# Fitting a nanobody to the loops of an archaeal protease

How do you grip a surface made largely of loops? This site mixes glycines, which offer little but backbone, with hydrophobic side chains and a group of glutamates near an arginine. A binder has to accommodate all of this chemistry at once.

Our target is a clan AA aspartic protease from a Candidatus Bathyarchaeota archaeon, or possibly one domain of it: MVVRVKILVETDKGKNIESSAILNSGYESDVCEIALPRKVAKKIGILLKKGVMENYGTAGPSIRVKRIPNAVRVYLVTEDRKVGPVTADAIILGSDEILLNDKLIDEFGVVLEKVGEGLWRFKDDPVSTIRKSVKAQKW

We start from this 117-residue nanobody: EVQLVESGGGLVQPGGSLRLSCVGSGRTFSNYNVGWYRQAPGQEPEFLARITFYGKIDYADSVKGRFTISRDLAKSTVYLQMDYLKPEDTAVYYCNAATFRGTTEAWGQGTQVTVSS

The two are predicted to dock like this:
């Protein structure tokens, strides 16, 4: 099991989408970054022609991916909070779920408590507060 | 830190099968891309198969159709099913786990596979 949260992703063109997203601390970068399925990128109108191709190491041969700098604003949404926006680069993966990287997790003030049980909290939650993962939304 | 332990190696006759396991501990295995490599004496390491943290699978041409990579995230385990083994598959097999950009990486100690009559 993994930690999933609800997010809102919006572009400067006013298009947006709500979805679950995986909080993946092993998805590392120097910047806030969100991995989007191709269907999501198409739905919210991300302009792939503005992206750059990059090579990423992956426990095997490098994978070339398209990265679009500052492509979206991201909110983390719970029953009691709407945190953000945080501007993030988008990368287009062959995944069927949205993923948030380590920097974006940190910027939202998230603490991963028991990832295998889907448990997390905000940094400023009381230590007795435990939040649960949301249901997966696949694309 | 993630630590990896391979198992399932051994002696097998040509045409036989083995299933290797790579068990991860210490961190959530779902965060990692996992690959299998092998190295025979006097040879460079050879990439065999990878499953990415988002489930994409790639195989080297040399093993495509005979080897199958899979995972069980609940058990923090990645498997390599090896069928129709040949003497040239004799090697030490090891798994590798890396974050998406490869900035954190771990290797297992390896498990010996010997294919001989």
């Amino acid at each position: 099991m993994v930690v999933r949260v609800k997010i809102l992703v919006e572009t400067d063109k006013g298009k947006n989408i709500e979805s679950s997203a995986i909080l993946n601390s092993g998805y590392e970068s120097d910047v806030c970054e969100i991995a989007l399925p191709r269907k999501v990128a198409k739905k919210i109108g991300i302009l792939l022609k503005k992206g750059v191709m990059e090579n990423y190491g992956t426990a095997g041969p490098s994978i070339r991916v398209k990265r679009i700098p500052n492509a979206v604003r991201v909110y983390l949404v719970t029953e009691d909070r709407k945190v953000g926006p945080v501007t993030a680069d988008a990368i287009i993966l062959g995944s069927d779920e949205i993923l948030l990287n380590d920097k974006l997790i940190d910027e939202f003030g998230v603490v991963l408590e028991k990832v295998g049980e889907g448990l997390w909290r905000f940094k400023d939650d009381p230590v007795s507060t435990i939040r649960k993962s949301v249901k997966a939304q696949k694309w | 830190e993630v630590q990896l332990v391979e198992s399932g190696g051994g002696l097998v006759q040509p045409g036989g099968s083995l299933r290797l396991s790579c068990v991860g501990s210490g961190r959530t295995f779902s965060n990692y891309n996992v690959g299998w490599y092998r190295q025979a004496p006097g040879q460079e390491p050879e990439f065999l198969a990878r499953i990415t943290f988002y489930g994409k699978i790639d195989y080297a041409d040399s093993v495509k159709g005979r080897f199958t990579i899979s995972r069980d995230l609940a058990k923090s385990t990645v498997y390599l099913q090896m069928d129709y083994l040949k003497p040239e598959d004799t090697a030490v097999y090891y798994c590798n786990a890396a974050t998406f950009r490869g900035t954190t990486e771990a290797w297992g100690q390896g498990t010996q596979v010997t294919v001989s009559s």

Numbering runs sequentially along each chain, without an antibody scheme. Every structure and binding effect here is a computed estimate that only experiments could confirm. Each variant is built from the best design so far, the incumbent, and compared with it.

## CDR1 and its neighbours

We begin with p.Gly35Tyr, at a binder glycine that just grazes target Ala59. The mutation is predicted to diminish binding, so we keep the starting design. No reliable pose emerges; perhaps there is too little room for a ring.

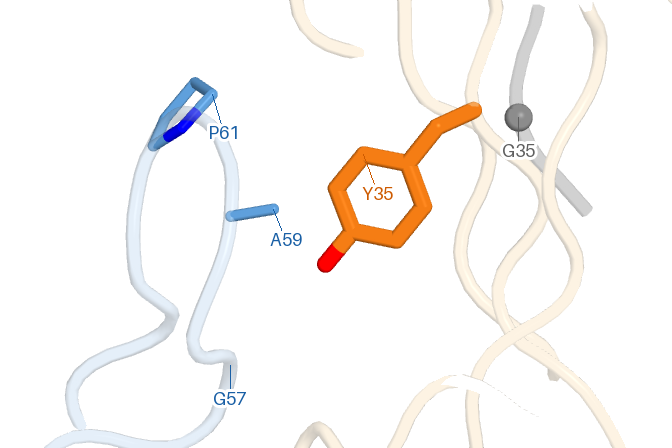
Binder p.Gly35Tyr is shown with the old residue in gray, the new one in orange, and target Gly57, Ala59 and Pro61 in blue. In every panel, a dashed line is a polar contact in that particular model; the text goes by what most predictions agree on, which may be fewer bonds.

Next comes p.Asn31Ser. Binder Asn31 rests against target Asn24 and Gly26 and hydrogen-bonds to Ser25. Serine is predicted to boost binding, and this variant becomes the incumbent. It hydrogen-bonds to the backbone of target Gly26. Elsewhere, binder Arg27 gains a salt bridge to target Glu28, the binder's Ser30 backbone bonds to target Asn24, and binder Phe53 meets target Tyr27. A smaller side chain may let the loop settle closer.

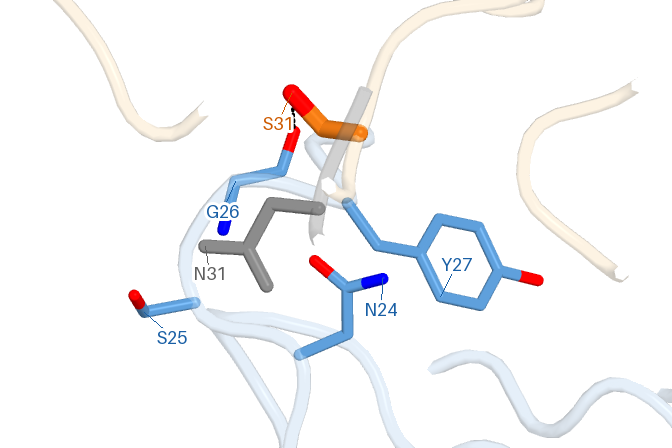
Binder p.Asn31Ser appears with target Asn24, Ser25, Gly26 and Tyr27.

Now take p.Val34Pro, p.Gly35His and p.Phe53Gly together. The two CDR1 residues only brush target Ala59, while Phe53, in CDR2, lies against target Tyr27 and Leu99. This combination is predicted to diminish binding sharply, and we discard it. Without a dependable pose, we can only suspect backbone strain, crowding or the missing phenyl ring.

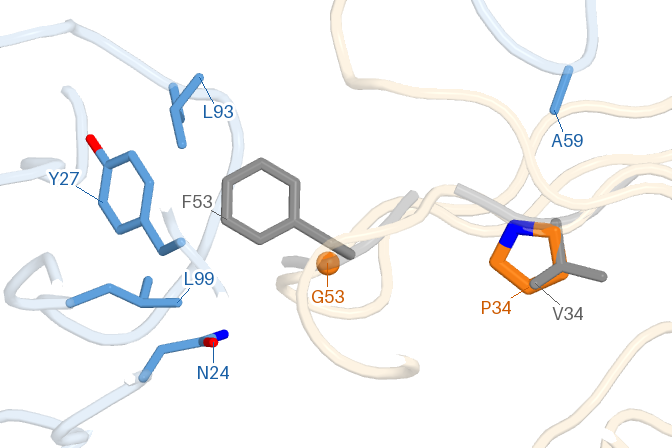
Binder p.Phe53Gly and p.Val34Pro are laid onto the earlier pose, near target Tyr27, Ala59 and Leu99.

## The hydrophobic contacts of CDR2 and CDR3

In CDR3, p.Phe100Met replaces a ring that touches target Tyr56, Val65 and Ile91. We stay with the incumbent, because methionine is predicted to diminish binding. It contacts target Tyr27 and Tyr56, and the salt bridge from binder Arg27 to target Glu28 disappears. The flexible chain may favor a less suitable seating.

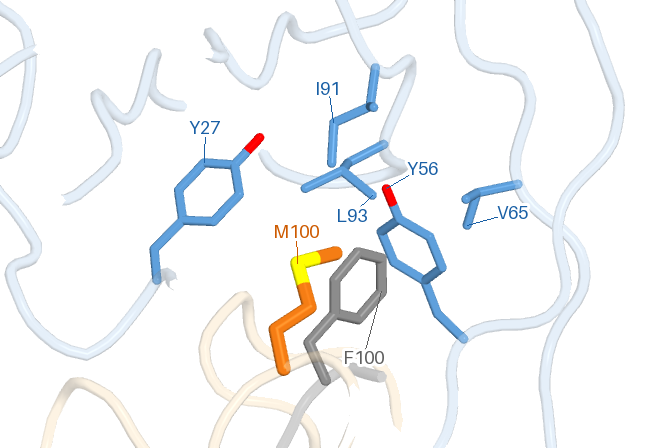
Target Tyr27, Tyr56, Val65 and Ile91 are drawn around binder p.Phe100Met.

What about p.Tyr54Met? This CDR2 tyrosine lies along target Leu93, Gly94 and Ser95. The swap is predicted to diminish binding greatly, so tyrosine stays. The variant cannot be placed with confidence, but a flat ring plausibly covers this loop better than a thin chain does.

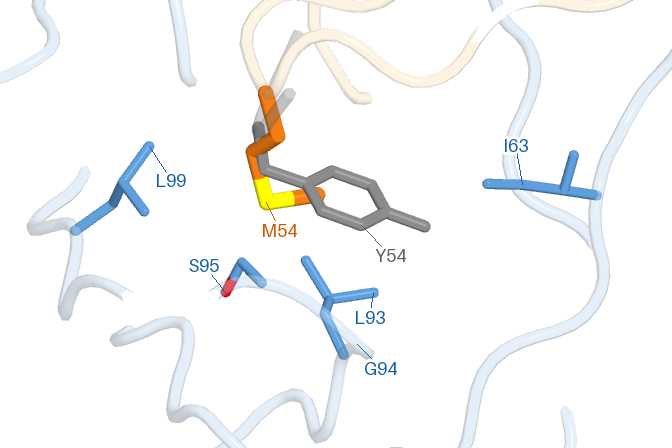
Binder p.Tyr54Met is shown with target Leu93, Gly94 and Ser95.

With p.Phe100Leu, we return to the ring against target Tyr56, Val65 and Ile91. Leucine is predicted to boost binding, and we carry it forward. Of those partners it keeps only Tyr56, while binder Arg101 no longer sits close to the like-charged target Arg67. Reduced repulsion or a more compact fit might outweigh the lost packing.

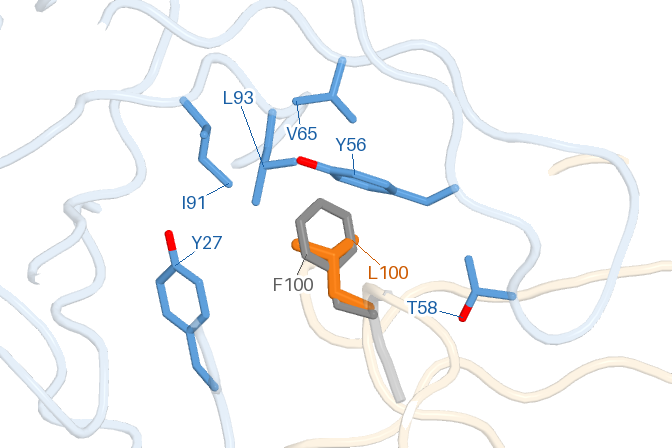
Binder p.Phe100Leu sits among target Tyr56, Val65 and Ile91.

## Around the target's Gly57 to Pro61 loop

Consider p.Ala98His, where a CDR3 methyl group sits against target Thr58 and Ala59. Histidine is predicted to diminish binding, and the incumbent stands. The ring packs along target Gly57 to Ala59 and hydrogen-bonds to the Gly57 backbone. However, hydrogen bonds from binder Ser31 to target Asn24 and from binder Asn33 to target Thr58 vanish, and binder Arg101 again approaches target Arg67. The local gain seems to come at a cost elsewhere.

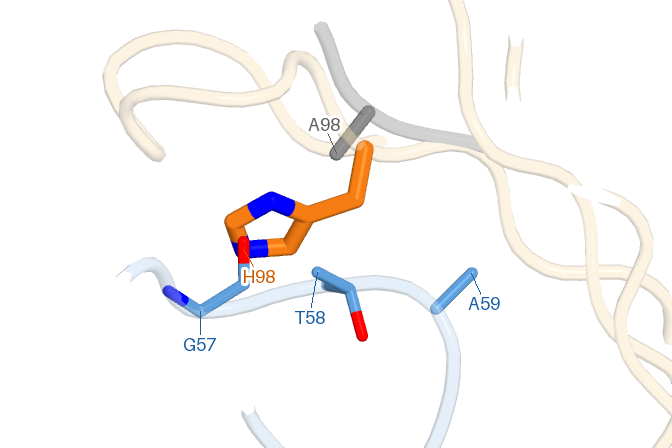
Binder p.Ala98His is drawn beside target Gly57, Thr58 and Ala59.

Further along CDR3, p.Thr103Tyr changes a residue in marginal contact with target Glu28. Predicted binding is essentially unchanged, so we retain threonine. Tyrosine merely skims target Asp30, suggesting a peripheral position.

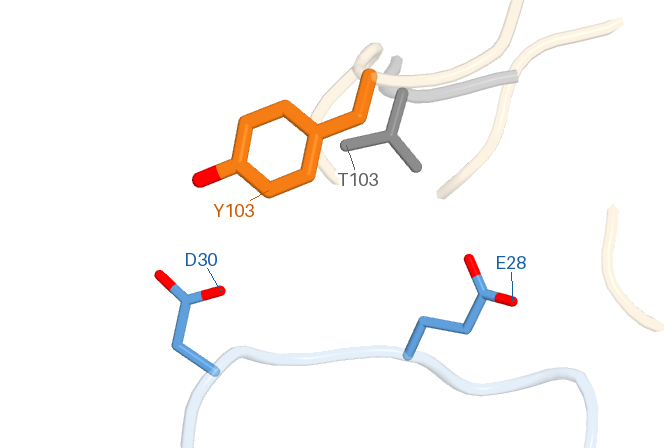
Target Glu28 and Asp30 accompany binder p.Thr103Tyr.

Another variant combines p.Ser30Glu, p.Arg50Gln and p.Gly102Leu. Binder Ser30 grazes target Asn24, and binder Gly102 grazes target Gly57 and Thr58. Arg50, in CDR2, hydrogen-bonds to the target backbone at Thr58 and Pro61 and lies across Ala59, Gly60, Pro61 and Ile63. Together, the mutations are predicted to diminish binding, and none is kept. Binder Glu30 and Leu102 remain marginal, while Gln50 bonds to target Thr58, Ala59 and Gly60 but misses Pro61 and Ile63. Arginine's reach may matter, though this variant doesn't isolate it.

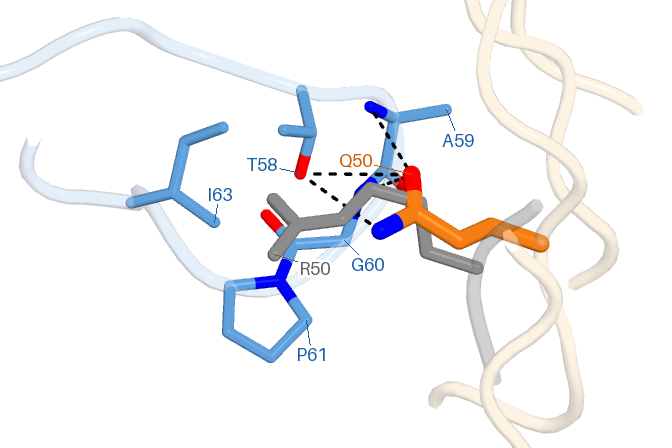
Binder p.Arg50Gln appears with target Thr58 to Pro61 and Ile63.

Now we combine p.Gly35Asp, p.Ala98His and p.Gly102Val. Binder Gly35 brushes target Ala59, the alanine rests on target Thr58 and Ala59, and binder Gly102 skims target Gly57 and Thr58. This set is predicted to boost binding, and all three enter the incumbent. Binder Asp35 has no stable target partner, His98 lies on target Thr58, and Val102 lightly touches target Tyr56 to Thr58 and Ile63. Binder Tyr37 gains packing against target Gly60, as does binder Leu100 against target Val65, while hydrogen bonds around target Thr58 rearrange. Histidine alone is unfavorable, so one or both companions may reshape its surroundings, but no single mutation can take the credit.

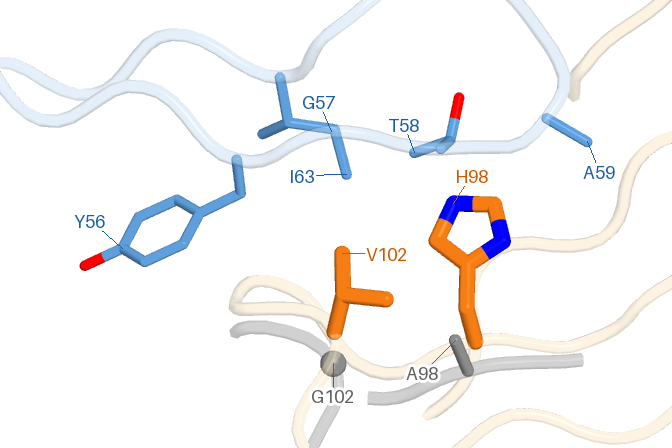
Binder p.Ala98His and p.Gly102Val are shown with target Tyr56 to Ala59 and Ile63.

## Where CDR1 and CDR2 meet the target

The mutation p.Tyr54Arg revisits the ring along target Leu93, Gly94 and Ser95. Arginine is predicted to diminish binding severely and is dropped. It yields no trustworthy pose. Since a neutral and a charged flexible chain both fare poorly, tyrosine's shape probably matters.

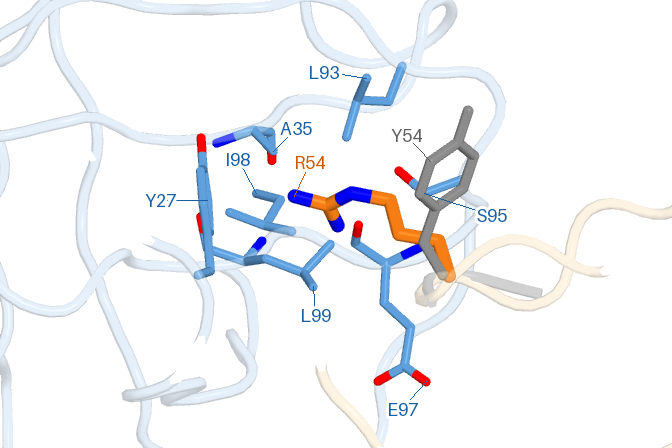
Binder p.Tyr54Arg is overlaid on the earlier pose, near target Leu93, Ser95, Glu97 and Leu99.

Next are p.Arg27Leu, p.Ser31Thr and p.Phe53Leu. Binder Arg27 by now has no lasting target contact. The serine hydrogen-bonds to target Asn24 and touches Gly26, and the phenylalanine meets target Tyr27 and Leu99. We reject the trio, which is predicted to diminish binding by a wide margin. Binder Leu27 finds no partner, Thr31 packs without the hydrogen bond, and Leu53 scarcely reaches target Asn24 and Leu99. Binder Leu100 also leaves target Val65. Both the lost ring and the lost bond could contribute.

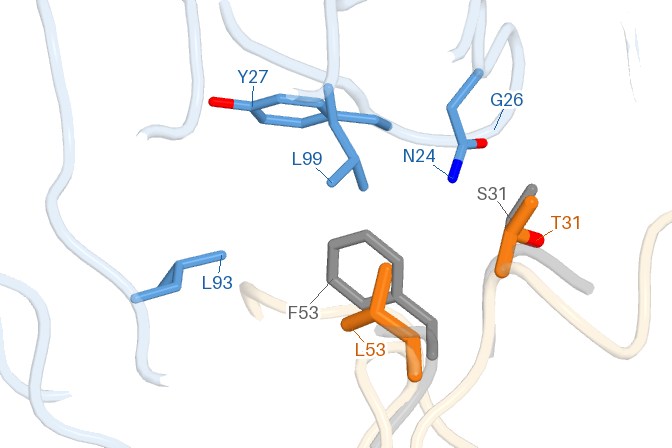
Binder p.Ser31Thr and p.Phe53Leu appear with target Asn24, Gly26, Tyr27 and Leu99.

## The CDR3 tip and the acidic patch

Take p.Ser31Asn, p.Phe53Tyr and p.Arg101Ser. Binder Ser31 still engages target Asn24 and Gly26, and binder Phe53 still meets target Tyr27 and Leu99. Binder Arg101 forms salt bridges with target Glu33 and Glu54 and hydrogen-bonds to Tyr56 and the Glu28 backbone, though it is back near target Arg67. The variant is predicted to diminish binding steeply, leaving the incumbent in place. No credible pose results; losing the salt bridges is one possible cause among several.

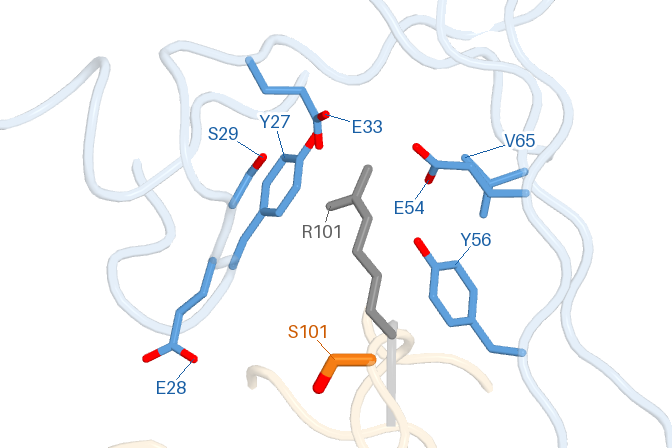
Binder p.Arg101Ser is placed on the earlier pose, with target Glu28, Glu33, Glu54 and Tyr56.

With p.Leu100Val, we shorten the side chain resting on target Val65. This small change is predicted to diminish binding greatly, so leucine remains. There is no reliable pose to inspect, but valine may reach too little, or its branching near the backbone may distort the loop.

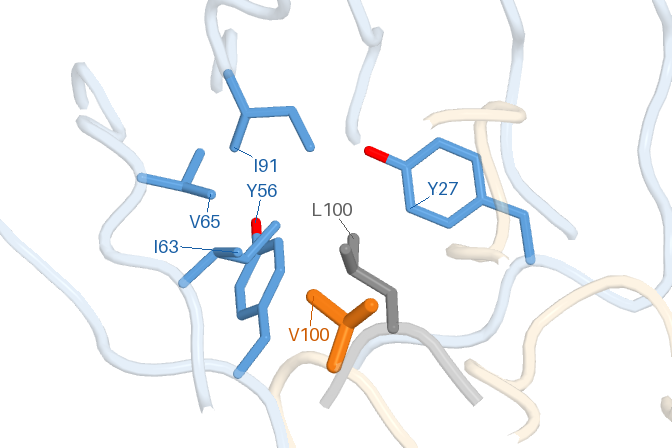
Target Tyr56, Ile63, Val65 and Ile91 frame binder p.Leu100Val.

And p.Arg101Asn? It replaces the arginine that bridges target Glu33 and Glu54 and leans on Tyr56. Asparagine is predicted to diminish binding drastically, and we keep arginine. No convincing pose is found. Like serine, asparagine is short and neutral, which suggests that this patch calls for length, positive charge or both.

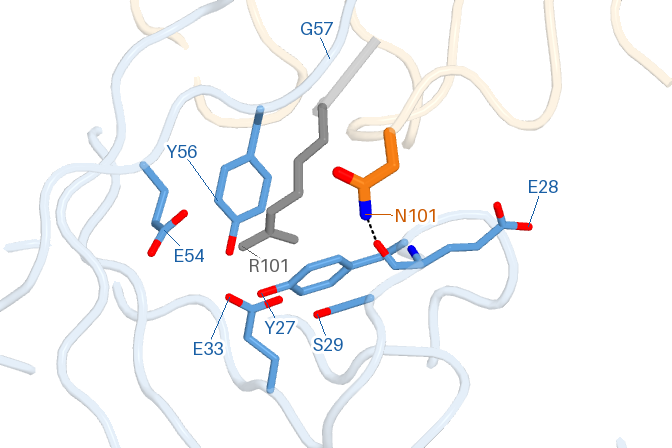
Binder p.Arg101Asn is drawn with target Glu28, Glu33, Glu54 and Tyr56.

## The whole interface

The best design carries p.Asn31Ser, p.Gly35Asp, p.Ala98His, p.Phe100Leu and p.Gly102Val. Together they are predicted to boost binding greatly over the start, with a confidently modelled interface.

Here is its sequence: EVQLVESGGGLVQPGGSLRLSCVGSGRTFSSYNVDWYRQAPGQEPEFLARITFYGKIDYADSVKGRFTISRDLAKSTVYLQMDYLKPEDTAVYYCNAHTLRVTTEAWGQGTQVTVSS

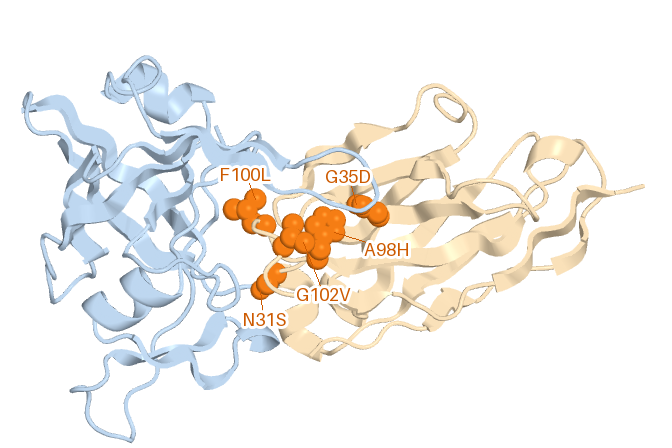
The final complex shows the target in pale blue and the binder in pale orange, with side chains that differ from the start as orange spheres.

So what does this target want? The predictions favor a long, positive side chain at binder position 101 for target Glu33 and Glu54, and tyrosine at binder position 54 along target Leu93 to Ser95. They prefer a small serine at binder position 31, and leucine at 100 over phenylalanine, methionine or valine. Binder Phe53 and Arg50 look worth keeping, although that evidence comes from combined mutations. The binder's framework aromatics Tyr37, Phe47 and Trp107 cover target Ala59 to Pro61, but remain untested.

On the binder, the predictions discourage flexible replacements for Tyr54, short neutral ones for Arg101, and rings at position 35. They favor His98 only in the variant that also carries Asp35 and Val102, so treat those three as a set.